User: An exposed phenylalanine sits on a target helix, near a run of acidic side chains. What protein is this?

Model: It is a SiaC family regulatory phosphoprotein domain-containing protein from Microscilla. Every structure and outcome here is a computed view of the interface, with no laboratory measurement behind it.

User: The binder is a nanobody, and both chains are numbered sequentially, without antibody numbering.

Target: MDSLLIKREKYTPYVSFDVNTRVFNIEGESYSDDSDTFYQPITKWLKSYLATNKKSVTLNFKLKYFNTRSSRAFFEILELLEEHVIHKNTKVIVNWYTNVKDVDIIEDGENYKDSFDHLSFNILSQHLV

Starting nanobody: QVQLVESGGGVVQTGDSLMLSCTVSGHSLSRYPAGWFRQTPRKQREFVAAISKRSDKTIYGNSVKGRFTVSRDNAKNMVYLRMNSLKPEDTAVYFCAVFVIMRGRPPRPEDALYWGQGTQVTVSS

Predicted starting complex, target first:
Amino acid sequence: MDSLLIKREKYTPYVSFDVNTRVFNIEGESYSDDSDTFYQPITKWLKSYLATNKKSVTLNFKLKYFNTRSSRAFFEILELLEEHVIHKNTKVIVNWYTNVKDVDIIEDGENYKDSFDHLSFNILSQHLV
Amino acid sequence: QVQLVESGGGVVQTGDSLMLSCTVSGHSLSRYPAGWFRQTPRKQREFVAAISKRSDKTIYGNSVKGRFTVSRDNAKNMVYLRMNSLKPEDTAVYFCAVFVIMRGRPPRPEDALYWGQGTQVTVSS
């Protein structure tokens, strides 16, 4: 199946789910009022991909800001990945990139990490260059 | 499909204690922060209490702090609210909720992922 690529827009993040490298990225800001419409095709794509995938996947979150609707979508994505780990005996690595000063984003990452015991969830705090 | 069912509501007198329970089914409770809201007929849902997934953080609304205790039993998929020193002002429908994330501040109703149907608590003078 083809890789998923969505360009960054004013209210929605850049999304790149590359089937060749198995590195998936969600990057930028996510605060659209219609986030369900934005994320529905992403979760649909992911369900299709995971139905036949048997290899490791890495998901990178590089978010500066997101609203409550987006947080629900991220939770669904992580649920799909955790179910994949459990039922397919695969490895999924999740990297939650943060700025060391962004207390809210760090706390959000800790919340997701605590929700998903079967994901290798890493909170990666970066110092500014 | 996640379902939340509250129980333990009823009619009590001022000064009494009451314990509410919330049974979570369809998914493991251990994956969610959880909490309680309450609503009177003419008001928005008021935050009551919330507890983190591992029970290491709790948050209480100002009107219930010191009187109510939120707890959870992840092995039984249960969330609890112990209400002590009940007042007529505590009369409301109490709703169990689970959240996607919990920060160090009270969650808003819009932060809830799933809601229970509610249980009535009535505190008589």
């Amino acid at each position: 199946m083809d890789s998923l690529l969505i360009k960054r827009e004013k209210y929605t993040p850049y999304v790149s789910f590359d089937v060749n490298t198995r590195v998936f990225n969600i990057e930028g800001e996510s605060y659209s009022d219609d986030s369900d419409t934005f994320y529905q095709p992403i979760t649909k794509w992911l369900k299709s991909y995971l139905a036949t995938n048997k290899k490791s996947v890495t998901l990178n979150f590089k978010l500066k800001y997101f609203n409550t609707r987006s947080s629900r979508a991220f939770f669904e994505i992580l649920e799909l990945l955790e179910e994949h780990v459990i039922h397919k005996n695969t490895k999924v690595i999740v990297n939650w990139y943060t700025n060391v000063k962004d207390v809210d984003i760090i706390e959000d990452g800790e919340n997701y990490k605590d929700s998903f015991d079967h994901l290798s969830f890493n909170i990666l705090s970066q110092h500014l260059v | 499909q996640v379902q939340l069912v509250e129980s333990g509501g009823g009619v009590v007198q001022t000064g009494d204690s009451l314990m509410l329970s919330c049974t979570v089914s369809g998914h493991s409770l251990s994956r969610y922060p959880a909490g309680w809201f309450r609503q009177t007929p003419r008001k928005q849902r008021e935050f009551v209490a919330a507890i983190s997934k591992r029970s290491d953080k709790t948050i209480y609304g100002n009107s219930v702090k010191g009187r109510f205790t939120v707890s959870r039993d992840n092995a039984k998929n249960m969330v609890y609210l112990r209400m002590n020193s009940l007042k007529p002002e505590d009369t409301a429908v109490y709703f169990c909720a689970v959240f996607v994330i919990m920060r160090g501040r009270p969650p808003r109703p819009e932060d809830a992922l799933y809601w229970g149907q509610g249980t009535q608590v009535t505190v008589s003078s």

How do they meet?

Model: That phenylalanine, F75, touches the binder's R31 and Y32 in CDR1 and V100 and L113 in CDR3. CDR3 also runs along the target helix bearing D104, E107, D108, N111 and Y112, while CDR2 meets its far end at D114 and S115. Each trial is compared with the reference, the best design so far.

User: How does E to Q at position 110 compare with the reference?

Model: It probably matches it in predicted binding. This CDR3 residue only grazes the target's T68 either way, so its charge seems to matter little. The binder's R54 adds a hydrogen bond to the target's D114 backbone, but the swap is not kept.

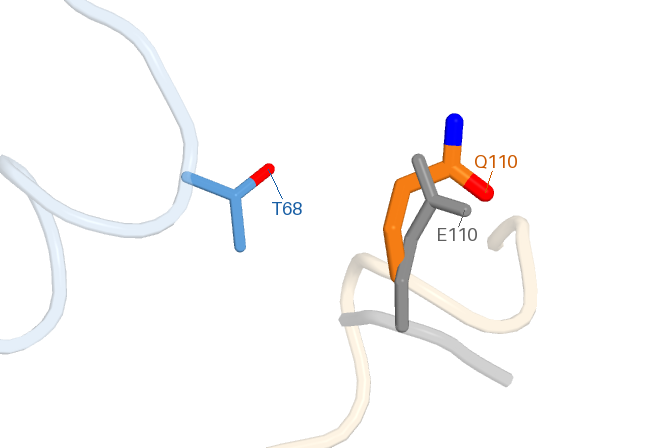
E to Q at position 110 beside the target's T68, with the old side chain gray, the new one orange and target residues blue. Only one of the repeated predictions is pictured each time, with dashes for its possible hydrogen bonds; the text goes by what most predictions agree on, which may be fewer bonds.

User: What should I expect from V to I at position 100 with R to Y at position 103?

Model: Expect weaker binding, likely. In CDR3, V100 rests against the target's R72, F75 and Y112, while R103 forms salt bridges with D104 and D108. The variant has no reliable pose, and this trial cannot separate added bulk from lost charge.

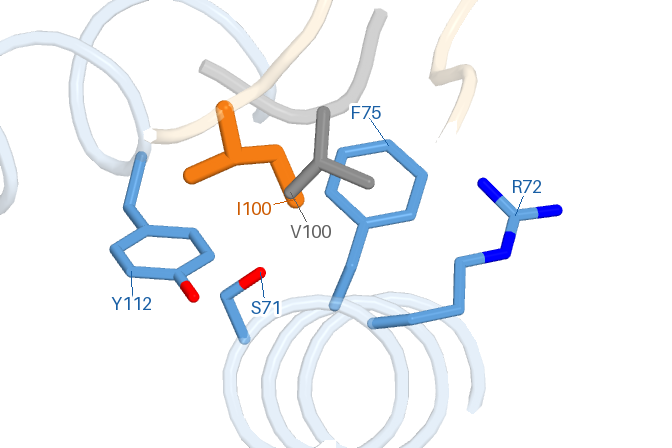
V to I at position 100, with the target's S71, R72, F75 and Y112.

User: Is R to G at position 108 likely to make the binder stickier?

Model: No, predicted binding is about unchanged. This CDR3 arginine merely brushes the target's T68, and glycine makes no lasting contact, so there is apparently little to lose.

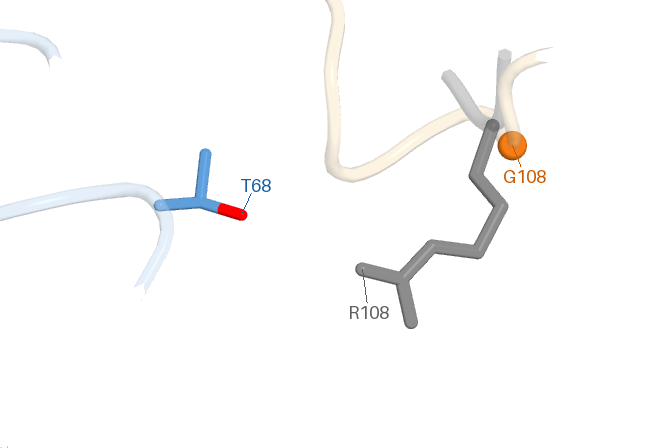
R to G at position 108, near the target's T68.

User: Would Y to R at position 32 raise or lower binding?

Model: Neither, by prediction. The CDR1 arginine still lies against the target's F75 and adds a hydrogen bond to S115, but the pose shifts. The binder's R31 gives up F75, E79 and E82 for the target's D114 backbone, K53 gains a hydrogen bond to N111, and I101 reaches F66. Gains and losses may cancel, and the starting design remains the reference.

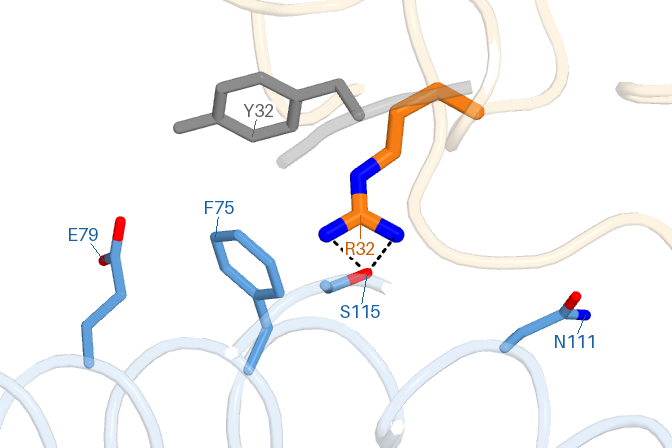
Y to R at position 32, with the target's F75, E79, N111 and S115.

User: How does R to M at position 103 measure up?

Model: It is predicted to underperform the reference. Arginine lies along the target's D104 and E107 and pairs with D104 and D108. Methionine offers a long chain without the charge, and the pose becomes uncertain, suggesting that this acidic patch needs a positive partner.

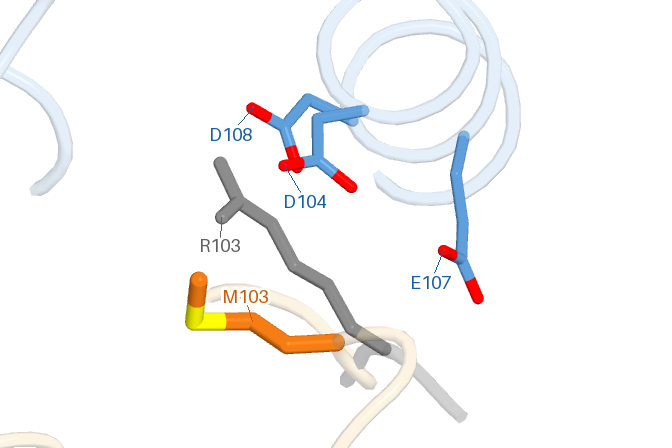
R to M at position 103, laid onto the reference pose beside the target's D104, E107 and D108.

User: What would you expect from I to L at position 101?

Model: Expect stronger binding, probably. This CDR3 residue keeps its packing against the target's D108, N111 and Y112 and now also touches F66. Leucine branches farther from the backbone than isoleucine, which may carry its greasy tip to that ring. This design becomes the reference.

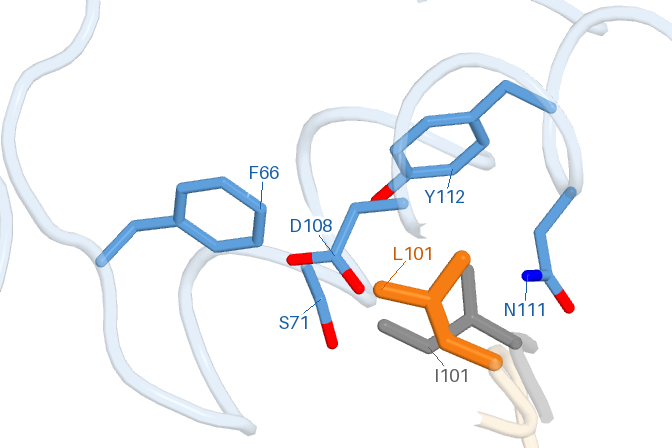
I to L at position 101, among the target's F66, S71, D108, N111 and Y112.

User: Does G to S at position 104 make it stickier?

Model: No, the modelled grip is much the same. Serine preserves the CDR3 backbone hydrogen bond to the target's E107 and adds one from its side chain. Meanwhile, the binder's K53 loses its bond to the target's N111 backbone, perhaps offsetting that. Glycine stays.

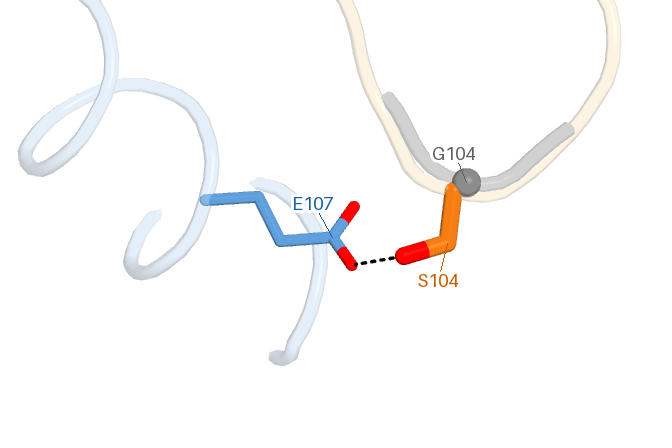
G to S at position 104, beside the target's E107.

User: Would R to K at position 54 raise binding or lower it?

Model: Neither, most likely, according to the prediction. In CDR2, arginine leans on the target's D114 and forms a salt bridge with it, whereas lysine holds no stable contact. That pairing seems dispensable, possibly because water competes for it.

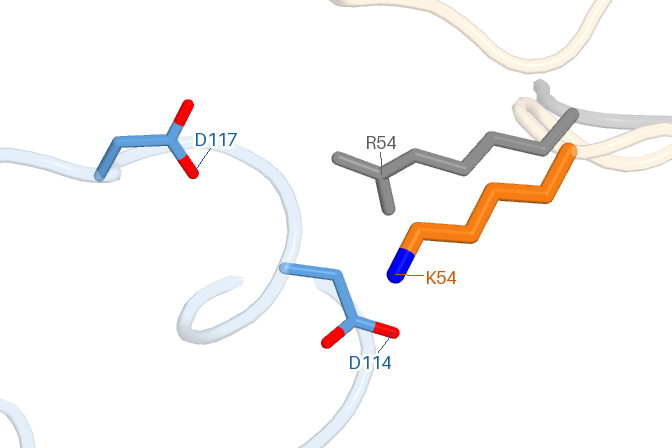
R to K at position 54, with the target's D114 and D117.

User: With L101 in place, how does R to M at position 103 compare?

Model: It is predicted to fall far below the reference. The arginine that bridges the target's D104 and D108 is gone, and again no dependable pose emerges. Leucine's extra packing apparently cannot compensate.

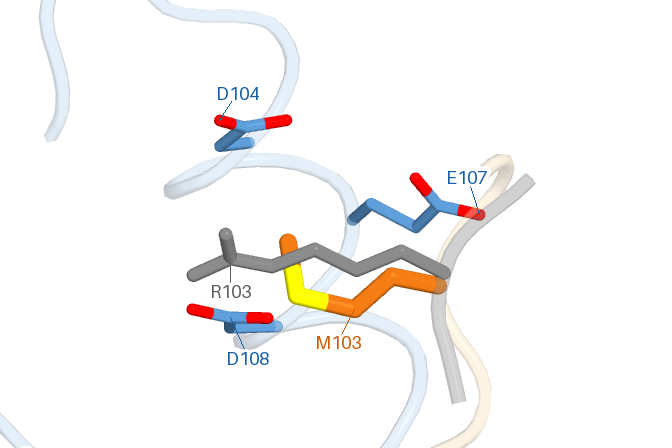
R to M at position 103, laid onto the reference pose with the target's D104, E107 and D108.

User: What should I expect from M to L at position 102 with G to S at position 104?

Model: Expect roughly unchanged binding. Position 102 in CDR3 hydrogen-bonds to the target's N111 through its backbone, which leucine does equally, and serine again adds a bond to E107. Neither swap is kept.

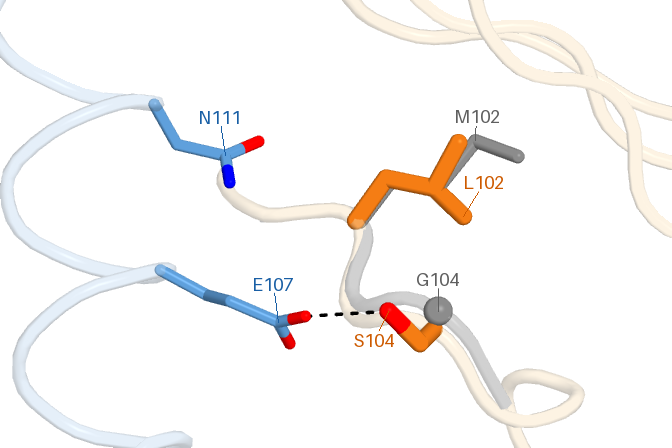
M to L at position 102 and G to S at position 104, with the target's E107 and N111.

User: Do K to I at position 53 and L to I at position 101 make it stickier?

Model: Yes, predicted stickier, and both carry forward. In CDR2, lysine hydrogen-bonds to the target's S115 and N111 backbone and touches D114; isoleucine simply nestles against D114 and S115. The binder's I101 loses the target's F66, and R103 stops touching E107. Since leucine is favored at 101 in the earlier comparison, the gain probably comes from I53, though this trial alone cannot show that.

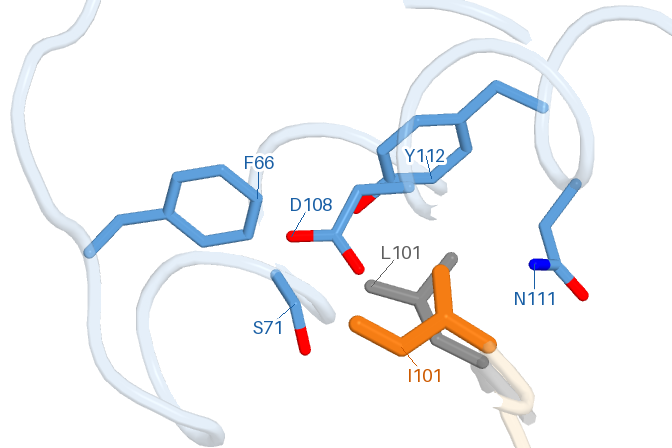
L to I at position 101, with the target's F66, S71, D108, N111 and Y112.

User: From there, would I to L at position 101 raise or lower binding?

Model: Raise it, the prediction says, giving a new reference. Contact with the target's F66 returns. This design differs from the earlier leucine reference only by I53, which supports a separate benefit from that swap, perhaps because a compact nonpolar side chain costs less to bury than lysine.

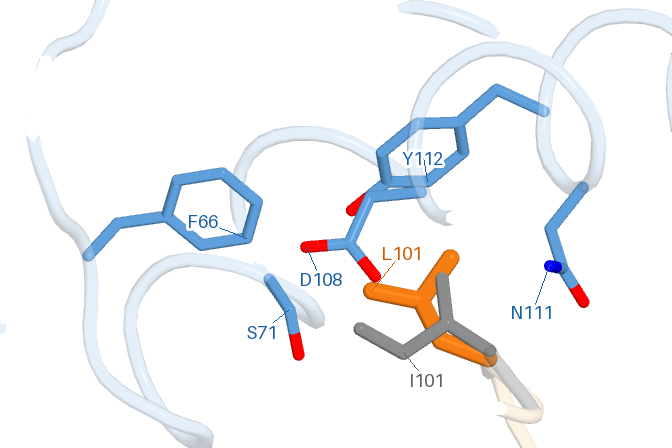
I to L at position 101, beside the target's F66, S71, D108, N111 and Y112.

User: How does R to K at position 54 compare on this background?

Model: It probably matches the reference in modelled binding. Lysine touches the target's D114 but lacks the salt bridge, which again appears optional. Arginine stays.

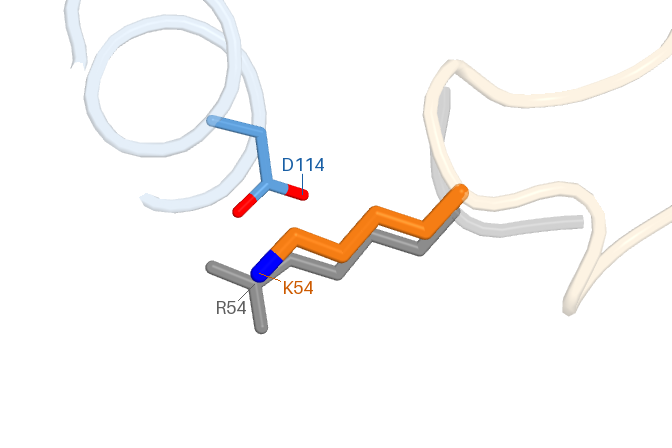
R to K at position 54, beside the target's D114.

User: What would you expect from L to M at position 101?

Model: Expect weaker binding, likely. Methionine still meets the target's D108, N111 and Y112 but misses F66. The binder's R103 also loses the target's D104, and G104 its backbone bond to E107. A flexible, unbranched chain may seat the loop less well, so leucine stays.

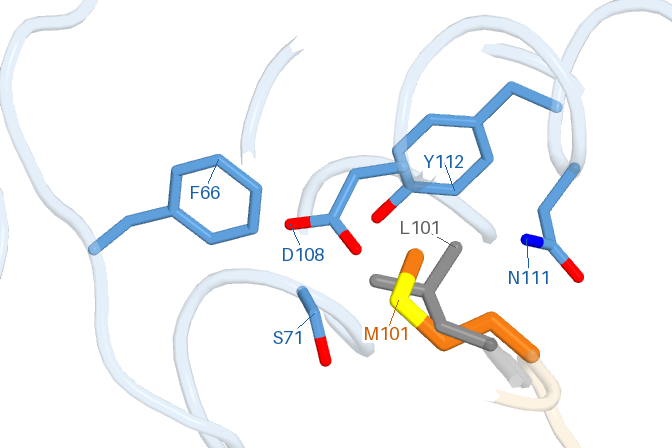
L to M at position 101, with the target's F66, S71, D108, N111 and Y112.

User: Do K to R at position 57 and G to H at position 104 make it stickier?

Model: No, predicted binding is about the same. The CDR2 salt bridge from 57 to the target's E107 disappears. Histidine packs against E107 and hydrogen-bonds to it, replacing glycine's backbone bond, and the binder's V100 backbone gains a bond to the target's N111. These may balance out, and neither swap is kept.

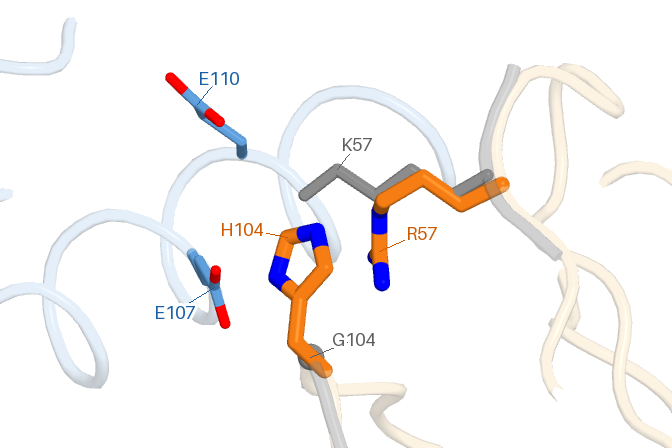
G to H at position 104 and K to R at position 57, with the target's E107 and E110.

User: Would R to E at position 103 raise or lower binding?

Model: Lower it, most likely, on the prediction. The salt bridges to the target's D104 and D108 vanish, and glutamate puts a negative charge near D108, where repulsion is expected.

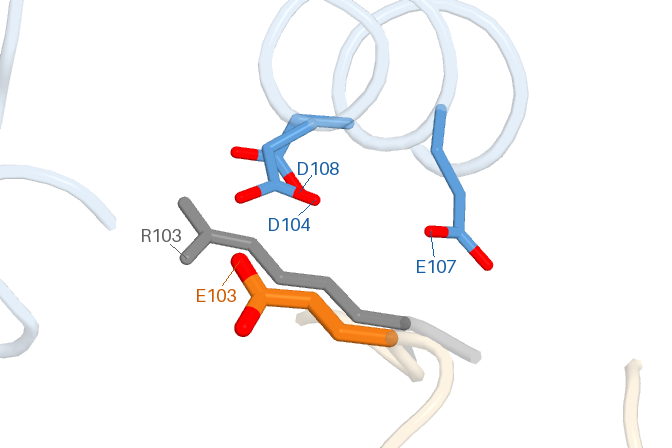
R to E at position 103, with the target's D104, E107 and D108.

User: Which design is best overall?

Model: The one with K to I at position 53 and I to L at position 101. It is predicted to bind far better than the start, with a confidently modelled interface.

Final nanobody: QVQLVESGGGVVQTGDSLMLSCTVSGHSLSRYPAGWFRQTPRKQREFVAAISIRSDKTIYGNSVKGRFTVSRDNAKNMVYLRMNSLKPEDTAVYFCAVFVLMRGRPPRPEDALYWGQGTQVTVSS

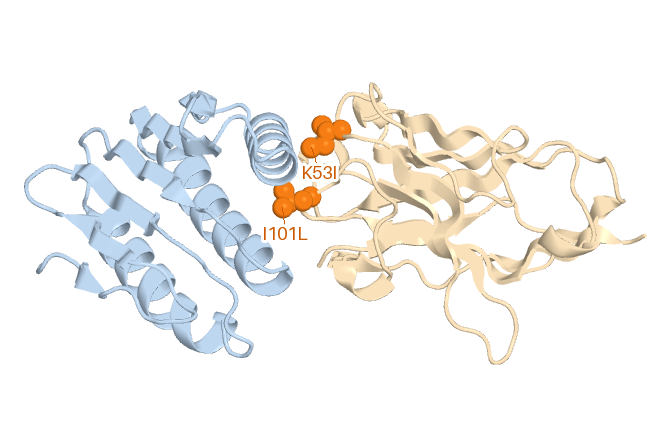
The whole final complex, with the target pale blue, the binder pale orange and the side chains that differ from the start as orange spheres.

User: So what does this target want from a binder?

Model: The predictions favor arginine at binder position 103, facing the target's D104 and D108; every variant without it fares worse. They favor leucine over isoleucine or methionine at 101, reaching F66 beside Y112, and nonpolar isoleucine over lysine at 53, against D114 and S115. The binder's R31, Y32 and V100 cover F75 in the best design, though the trials say less about what those positions require.

Binder positions 54, 102, 104, 108 and 110 tolerate the swaps tried, and extra hydrogen bonds to the target's E107 bring no predicted gain. Above all, the predictions argue against a neutral or acidic side chain at 103.